User: The target is a TetR family transcriptional regulator from Luteibacter: MRYEKGHKEQTRQRIVEAAAQRFRADGIDAVGVVSLMGDVGLTQGGFYNHFESKEDLVRESVTVAATCAMERMAAKVTASRGERYRALINAYLSADHRDTPESGCVAAALSAEMARRPVETREAFTDGYGEMVELIASTLPASVRGKRRRTLAMAVFASLVGSLSLSRAVVDDGLSDEILSLGRQSALELVQAG

The starting binder is this antibody Fv: VH: EVQLVESGGGLVKPGGSLRLSCAASGFDVNDYKMHWVRQTPEKRLEWVATIAMYTDRTYFPDSVKGRFTISRDNAKNSLYLQMNSLRAEDTAVYYCARKGFGIIDNKLTMKWVWGQGTTVTVSS VL: DIVMTQTPLSLSVTPGQPASISCKSSQRLGGADLGDLLNWYLQKPGQSPQLLIYYASRRASGVPDRFSGSGSGTDFTLKISRVEAEDVGVYYCMQELQHSLTFGGGTKVEIK

The predicted pose of the binder on its target:
């Protein structure tokens, strides 16, 4: 295996993108440097040409994953003709999002693990959390005013994360689908109650 | 609307101290990562300090580390920069700033909010 | 810390002509599908900096389409397809990959 076009910059980007996907799919501790570098067609020695530690990669991957996930959610919301909060809730609590954690929300995939990471990684997670809250707040009806827009968005996001996480964890497909359906209904009621 | 207003700048001798204030409206300072950025007389923009949301974790470049402190007062919804052991090279216009996002005109849009700046002059 | 090197330091442009500004970083600035964590600002005389481009290529709200950003990795470019009188000021690139928000040295754009 050799580097395409000979560019270190392209290689580093591939590692970060692969890590962002693998960490959300498999968890941080389950993804070793050897395994990850094999996924991108590189040796484990090549890792240290780009990163000082696995944790540096984790932190950078959290930032990149959060940005990408927010952009993808925003695109789905803006493609809808209806009320934006409704589009966001439906897109977030969809079978597609449940079944593709590698390209989805960082909070739903990694929040429990974040509690055990160094402060710098948790700050990267917190930055992404804040941005997703702002995205959700931007979808709320105009009748939600002032500081209430942010606090309601935080409550909605917690509800969405909880529903998605539980829907992935349960073994029964029927129960999983029911959790998504009830989660969408509950989140809609939160917004509509004001 | 989101606004930031700096104050507290002035003339100070080398070795002196000064405290800058940034009053925020339209949002809570605790809910956002907040920054101080300065513009030197040579028109260079230099990051000076960051305070994390919800915590007291702070970040500084080596040029001011140990001399400057950033803090916030949630009750007054204000951000502060305490500058000690001031040097001539600290002469600048100081801005507070905040990043945000939202969907505007049917697309995701980043917004940075800056204050108008407050001038600090360090000279004998 | 990530060092941002911006060229040229100044640019004198005939009205209606294109302008191009380069920014190089000492390390890669992200490389997500949606762009690198590199922003461009314009500071007009007497004003605070205003965001023009974010994530290397995304125009901020209200920014005319004569402004475009490109590049990836460590090499980034801001282009103005036709410089107008209101485009005068100092342009800065900035990275936000790390907690340290480092800026390029600035490019002063003037009209001939």
């Amino acid at each position: 295996m050799r580097y395409e076009k000979g560019h270190k910059e392209q290689t580093r980007q591939r590692i970060v993108e692969a890590a962002a996907q693998r960490f959300r799919a498999d968890g941080i501790d389950a993804v070793g440097v050897v395994s990850l570098m094999g996924d991108v067609g590189l040796t484990q020695g090549g890792f240290y040409n780009h990163f000082e530690s696995k944790e540096d990669l984790v932190r950078e991957s959290v930032t990149v994953a959060a940005t990408c996930a927010m952009e993808r959610m925003a695109a789905k919301v803006t493609a809808s003709r209806g009320e934006r909060y409704r589009a966001l809730i439906n897109a977030y609590l969809s079978a597609d999002h449940r079944d593709t954690p590698e390209s989805g929300c960082v909070a739903a995939a990694l929040s429990a693990e974040m509690a055990r990471r160094p402060v710098e990684t948790r700050e990267a997670f917190t930055d992404g959390y804040g941005e997703m809250v702002e995205l959700i707040a931007s979808t709320l009806p105009a009748s939600v005013r002032g500081k209430r827009r942010r606090t309601l968005a935080m409550a909605v996001f917690a509800s969405l994360v909880g529903s998605l996480s539980l829907s992935r964890a349960v073994v029964d497909d029927g129960l999983s689908d029911e959790i998504l359906s009830l989660g969408r209904q509950s989140a809609l009621e939160l917004v509509q109650a004001g | 609307e989101v606004q930031l207003v700096e104050s507290g700048g002035g003339l100070v001798k080398p070795g002196g101290s000064l405290r800058l204030s940034c009053a925020a409206s339209g949002f809570d300072v605790n809910d956002y990562k907040m920054h101080w950025v300065r513009q030197t007389p040579e028109k260079r923009l230099e990051w000076v300090a960051t305070i994390a949301m919800y915590t007291d974790r702070t970040y500084f470049p080596d040029s001011v580390k140990g001399r400057f402190t950033i803090s916030r007062d949630n009750a007054k919804n204000s951000l502060y920069l305490q500058m000690n052991s001031l040097r001539a090279e600290d002469t600048a216009v100081y801005y507070c700033a905040r990043k945000g996002f939202g969907i505007i005109d049917n697309k995701l849009t980043m917004k940075w909010v800056w204050g108008q700046g407050t001038t600090v002059t360090v000279s004998s | 810390d990530i060092v941002m090197t911006q060229t040229p330091l100044s640019l004198s442009v005939t009205p209606g002509q294109p302008a191009s500004i380069s920014c190089k970083s000492s390390q890669r600035l992200g490389g997500a599908d949606l762009g690198d964590l590199l922003n461009w600002y314009l500071q007009k005389p007497g004003q605070s900096p205003q965001l023009l481009i974010y994530y290397a290529s995304r125009r901020a709200s209200g920014v005319p389409d004569r402004f475009s950003g490109s590049g990836s990795g460590t090499d980034f470019t801001l282009k103005i397809s036709r410089v107008e009188a209101e485009d005068v000021g100092v342009y800065y690139c900035m990275q936000e990959l790390q907690h340290s928000l480092t800026f390029g040295g600035g490019t002063k754009v003037e009209i001939k």

How does it sit on the target?

Reply: The structures and outcomes here are a model's predictions, not laboratory measurements. Numbering is sequential along each chain, and HC and LC mark the binder's heavy and light chains.

The Fv lies across a largely acidic, helical surface. HC K33, R57 and K99 form salt bridges with target D127, E120/E123 and E131 respectively, while HC D28 and D31 pair with target K147 and R150. In CDR-H3, HC F101, I103 and L108 cover a patch that includes target M70, A74, V77 and L135. The light chain reaches the target around E9 to E17 and T67 to R72.

User: What does the swap LC D33K do?

Reply: In CDR-L1, LC D33 forms a salt bridge with target R72 but sits near the like charge of target E17. The swap is predicted to strengthen binding greatly and becomes the running best. The lysine rests against E17, with a backbone hydrogen bond to it. Relief of repulsion probably outweighs the loss of the R72 bridge and of another between HC K99 and target E131.

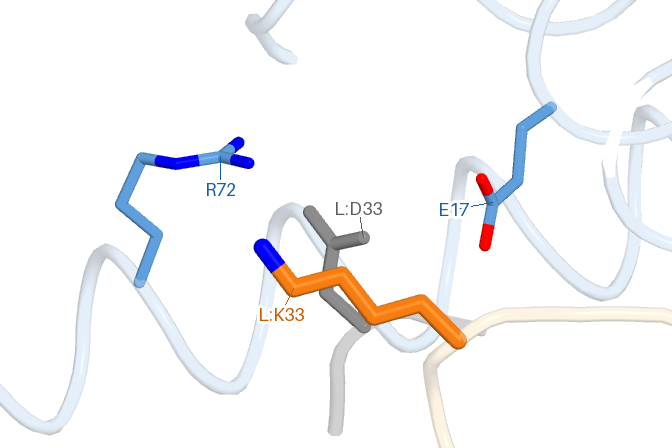
LC D33K is shown with the old side chain gray, the new one orange, and target E17 and R72 blue. Throughout, dashed lines are the polar contacts of just the one model drawn; the text counts only contacts that most of the models share.

User: What about HC M53R with LC G35I?

Reply: HC M53, in CDR-H2, touches target T126, while LC G35, in CDR-L1, has no lasting contact. The predicted effect is positive, and both swaps are carried forward. The arginine forms salt bridges with target D127 and E134, and the isoleucine lies against target T67, C68 and E71. Charge pairing and added packing could each help, but this step cannot separate them.

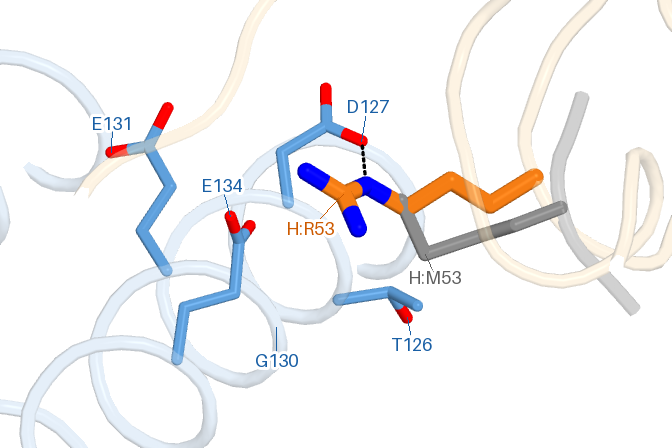
HC M53R is shown with target T126, D127, G130, E131 and E134.

User: How does LC R58G fare?

Reply: LC R58, in CDR-L2, makes a salt bridge with target E71. Removing the side chain is predicted to be neutral, so the running best stays. Glycine keeps no steady hold on the target, which suggests that this bridge contributes little overall.

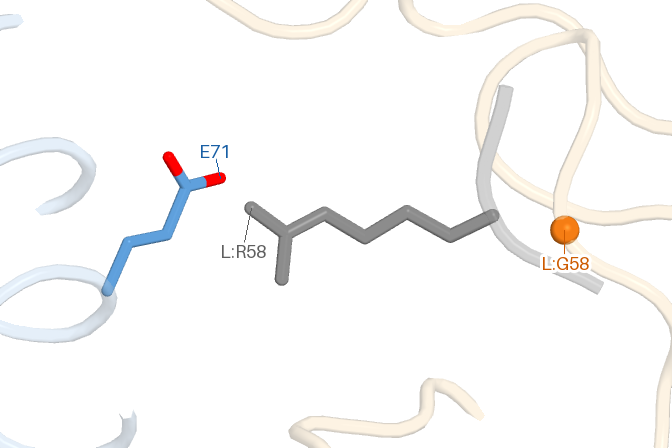
LC R58G appears beside target E71.

User: And HC R53K together with HC N106Q?

Reply: HC R53 bridges target D127 and E134, and HC N106, in CDR-H3, hydrogen-bonds to target R84 and the T78 backbone. This variant is expected to be a much weaker binder and is set aside. The lysine only grazes the acidic patch, and the glutamine has just a backbone hydrogen bond with T78. Both swaps conserve chemistry, so reach and geometry probably matter, though either could carry the cost.

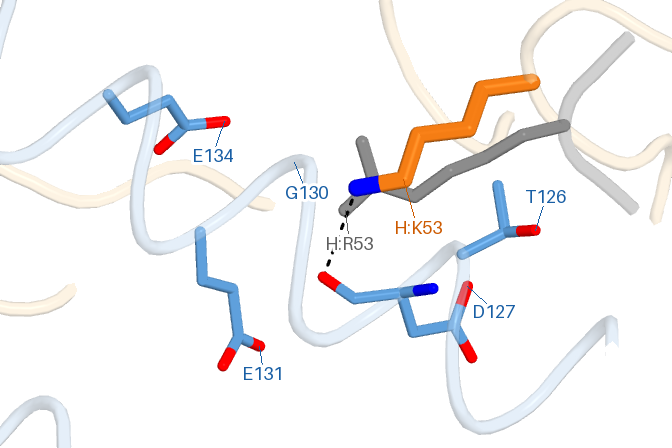
HC R53K is drawn with target T126, D127, G130, E131 and E134.

User: What happens with HC K33R and LC L34Q?

Reply: HC K33, in CDR-H1, pairs with target D127, and LC L34 contacts target E17, V64 and C68. Affinity is expected to stay about the same, and neither swap is kept. The arginine bridges target E123 as well as D127, while the glutamine only brushes E17. A gain may offset a loss, or both effects may be small.

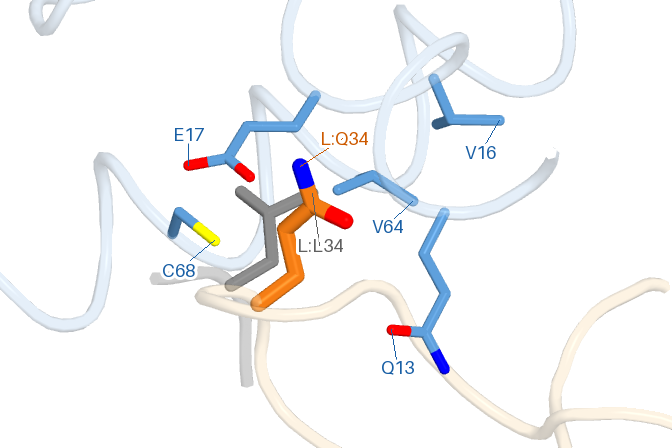
LC L34Q is shown with target Q13, V16, E17, V64 and C68.

User: What about HC K107Q?

Reply: HC K107, in CDR-H3, has only a glancing contact with target T78. The predicted effect is neutral, and the lysine stays. Glutamine is just as peripheral, so the charge here seems to matter little.

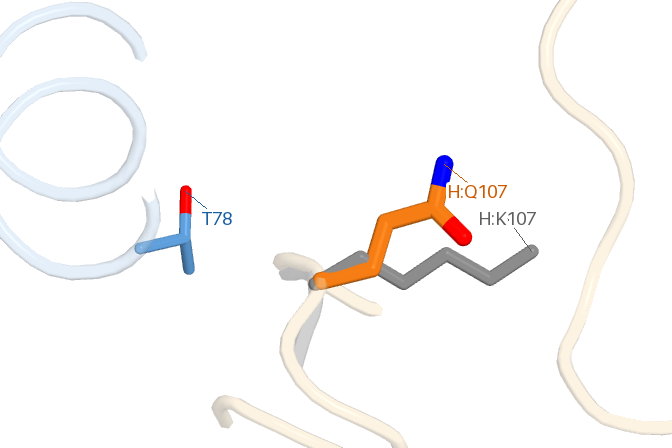
HC K107Q appears beside target T78.

User: How does LC Q27F compare?

Reply: LC Q27, in CDR-L1, skims target E9 and R12. The swap is predicted to leave binding about the same and is not adopted. The ring does settle against both residues, but such charged neighbours probably offer little reward for hydrophobic contact.

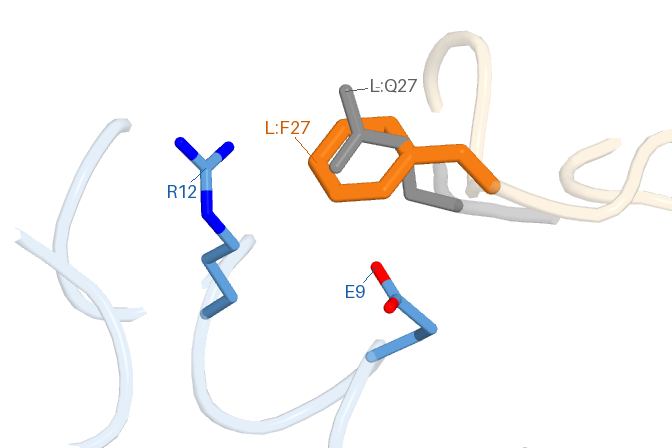
LC Q27F is drawn with target E9 and R12.

User: And HC G102A?

Reply: HC G102, in CDR-H3, scarcely reaches target S138. This step is predicted to be neutral, leaving the running best in place. Alanine is similarly marginal. Nearby, HC Y32 gains a hydrogen bond to target E134 as HC R53 loses its bridge to that residue, perhaps an even trade.

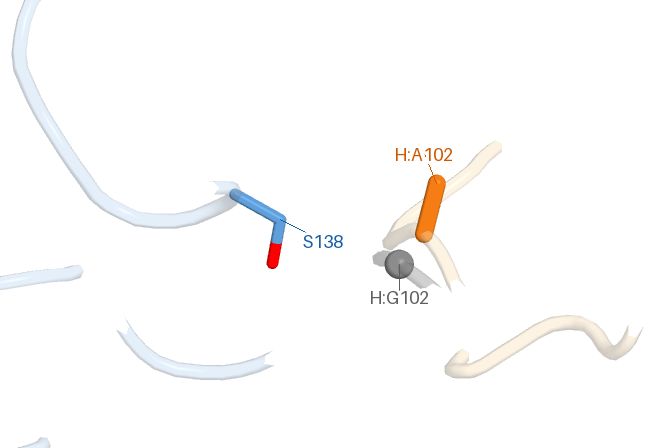
HC G102A is shown beside target S138.

User: What does HC R53Q do?

Reply: HC R53 lies against target T126 and pairs with target D127 and E134. The swap is expected to reduce affinity, so arginine stays. Glutamine still touches T126 and hydrogen-bonds to D127, but it cannot form salt bridges. Since this is the only swap, it supports the idea that the arginine's charged tip is useful between these acids.

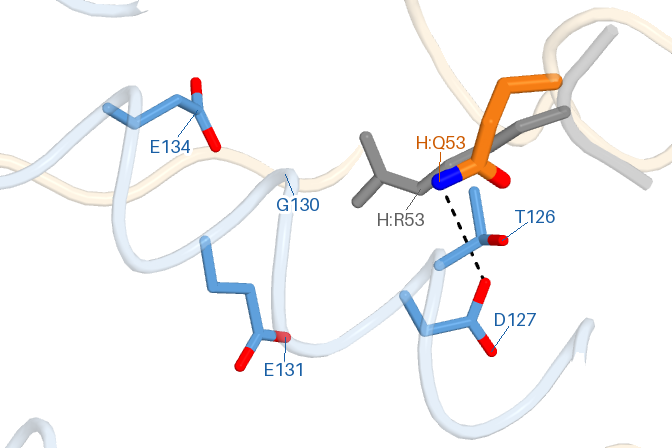
HC R53Q appears with target T126, D127, G130, E131 and E134.

User: What if HC Y32D is combined with LC Q27F?

Reply: HC Y32, in CDR-H1, leans on target E134, and LC Q27 lightly touches target E9 and R12. The predicted effect is strongly negative, and the pair is dropped. The phenylalanine contacts R12, while the aspartate puts a negative charge beside E134, which now pairs with HC R98 instead of HC R53. LC Q27F alone is predicted to be neutral, so HC Y32D is the likely cause, plausibly through repulsion and lost ring contact.

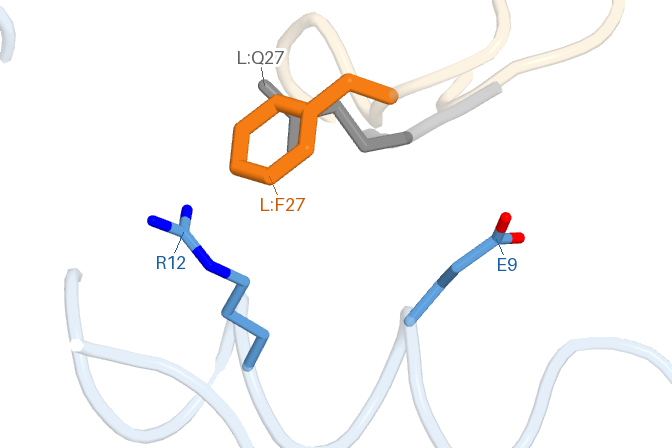
LC Q27F is shown beside target E9 and R12.

User: How about HC D31E with LC G30V?

Reply: HC D31, in CDR-H1, forms a salt bridge with target R150, and LC G30, in CDR-L1, grazes target Q13. Together the swaps are predicted to be neutral, and neither is retained. Glutamate preserves the bridge, so either acid seems to serve. The valine adds a backbone hydrogen bond with Q13 without evident benefit.

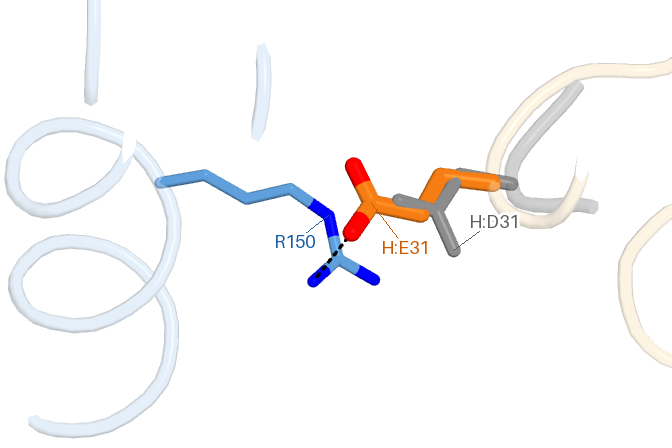
HC D31E is drawn with target R150.

User: And HC R53E with LC A32S?

Reply: HC R53 pairs with target D127 and E134, while LC A32 sits at the fringe of target Q13 and E17. This step is predicted to weaken binding and is not kept. The glutamate brings a like charge close to D127, the serine stays peripheral, and the Fv shifts on the target. Losing the arginine's bridges would fit the HC R53Q result, although the two swaps are not separated here.

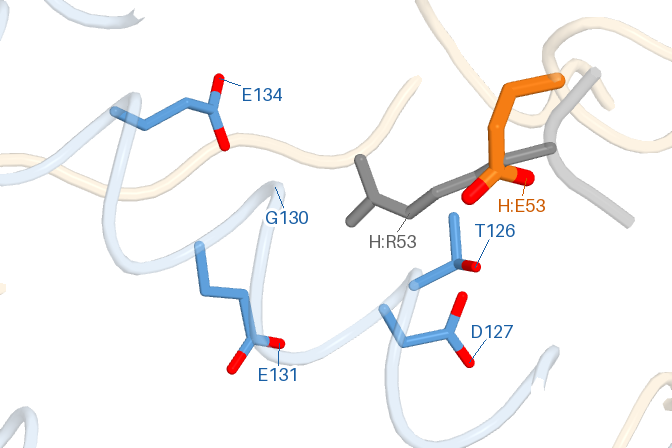
HC R53E is shown with target T126, D127, G130, E131 and E134.

User: What does LC G31S do?

Reply: LC G31, in CDR-L1, makes only faint contact with target Q13 and E17. Affinity is expected to be essentially unchanged, so the running best stands. Serine meets Q13 and hydrogen-bonds to E17, but that bond may merely replace one with water.

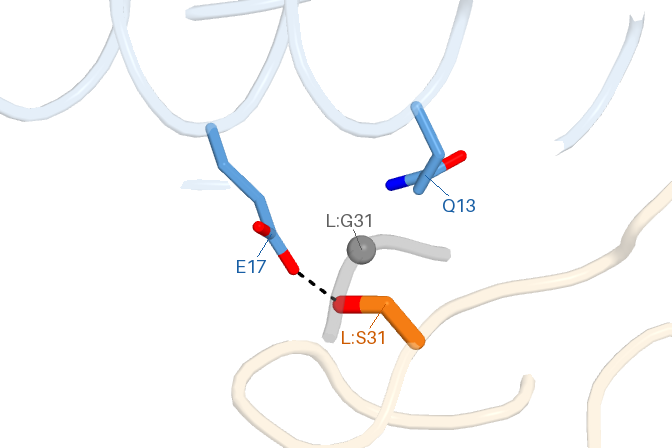
LC G31S appears with target Q13 and E17.

User: What does LC G31L do?

Reply: This starts from the same glycine, at the edge of target Q13 and E17. The swap is expected to enhance affinity and joins the running best. Leucine reaches different partners, target V64 and T67. Covering their nonpolar surfaces probably supplies what serine cannot, even though some contacts elsewhere lapse, including that of LC L34 with target E17.

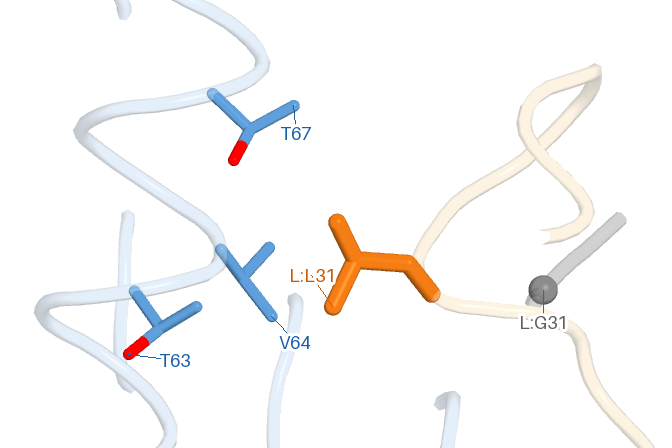
LC G31L is shown with target T63, V64 and T67, with the old binder laid onto the new pose.

User: How do HC N30S and HC I103V fare together?

Reply: HC N30, in CDR-H1, has no lasting target contact. HC I103 nestles among target V77, T78, R84 and L135, with a backbone hydrogen bond to target S138. The pair is predicted to be deleterious and is left out. The serine remains unengaged, and the valine holds only S138, while HC N106 loses its grip on T78. The shorter side chain probably underfills this patch, though the valine is not assessed alone.

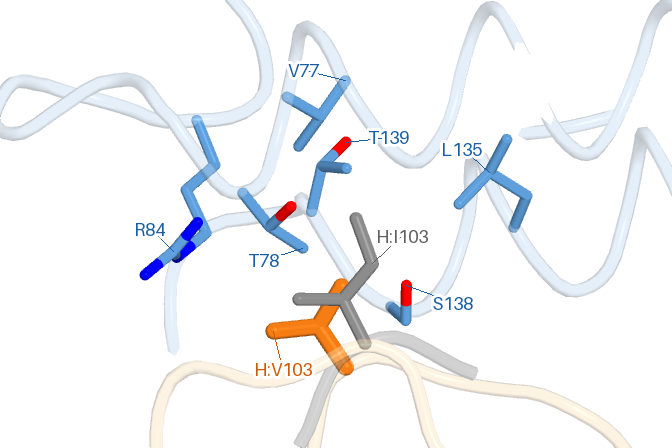
HC I103V is drawn with target V77, T78, R84, L135, S138 and T139.

User: What about HC K33E?

Reply: HC K33 forms a salt bridge with target D127. The variant is expected to be a far weaker binder, so lysine stays. Glutamate finds no steady partner. The reversal removes the bridge and probably brings an unfavorable charge toward the acidic helix, whereas the earlier variant with arginine here preserves the pairing.

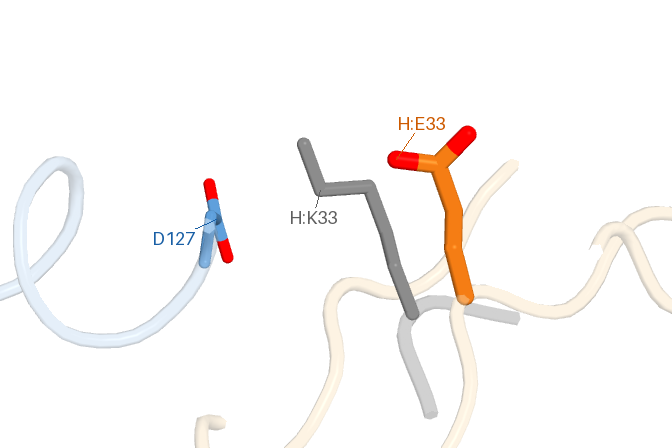
HC K33E appears beside target D127.

User: And HC G102R?

Reply: HC G102 lies just within reach of target S138. The predicted effect is neutral, and the swap is not taken up. Despite its length, arginine also hardly touches S138. As with alanine, the side chain seems to be tolerated without finding a useful partner.

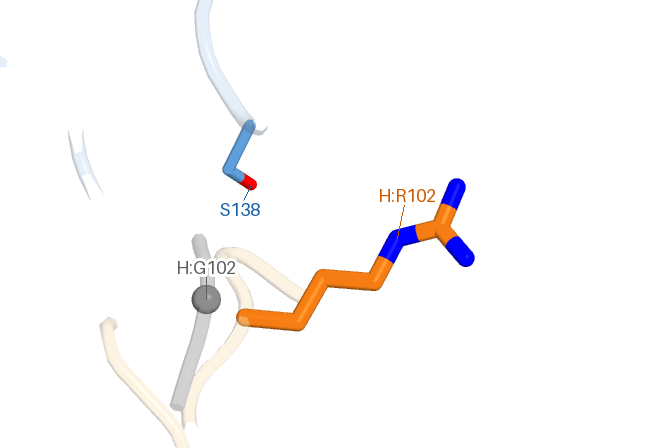
HC G102R is shown with target S138.

User: Which design ranks highest overall?

Reply: It carries HC M53R with LC G31L, D33K and G35I. It is expected to be a much stronger binder than the start, and its interface is predicted with confidence.

Its sequence is: VH: EVQLVESGGGLVKPGGSLRLSCAASGFDVNDYKMHWVRQTPEKRLEWVATIARYTDRTYFPDSVKGRFTISRDNAKNSLYLQMNSLRAEDTAVYYCARKGFGIIDNKLTMKWVWGQGTTVTVSS VL: DIVMTQTPLSLSVTPGQPASISCKSSQRLGLAKLIDLLNWYLQKPGQSPQLLIYYASRRASGVPDRFSGSGSGTDFTLKISRVEAEDVGVYYCMQELQHSLTFGGGTKVEIK

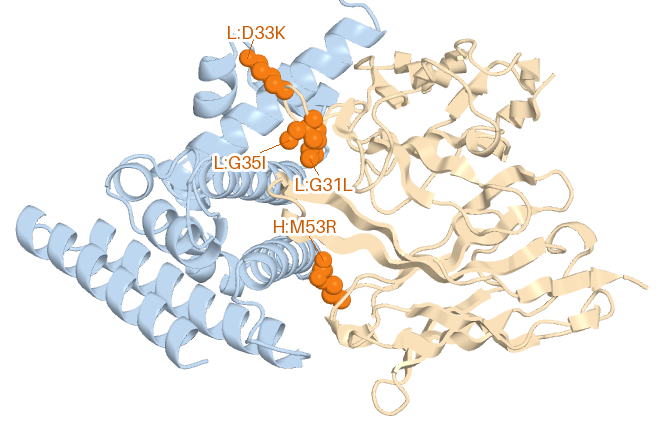
The whole final complex is shown with the target pale blue, the binder pale orange, and the side chains that differ from the start as orange spheres.

User: What does this target want from a binder?

Reply: The predictions favor positive charge facing the target's acidic stretch from E120 to E134, notably a basic residue at HC 33 and arginine at HC 53, where lysine may not substitute. They also favor lysine over aspartate at LC 33, beside target E17.

For packing, they favor leucine at LC 31 against target V64 and T67. Paired swaps suggest keeping HC Y32 against target E134, HC I103 near target V77 and L135, and HC N106 beside target T78. The separate value of LC I35 is unresolved, and it is not among the final design's main contacts.

The predictions argue against acids at HC 32, 33 and 53, and probably against shortening HC I103. They show little to gain from the swaps tried at HC 102, HC 107 or LC 27, so an added side chain or contact does not by itself imply stronger predicted binding.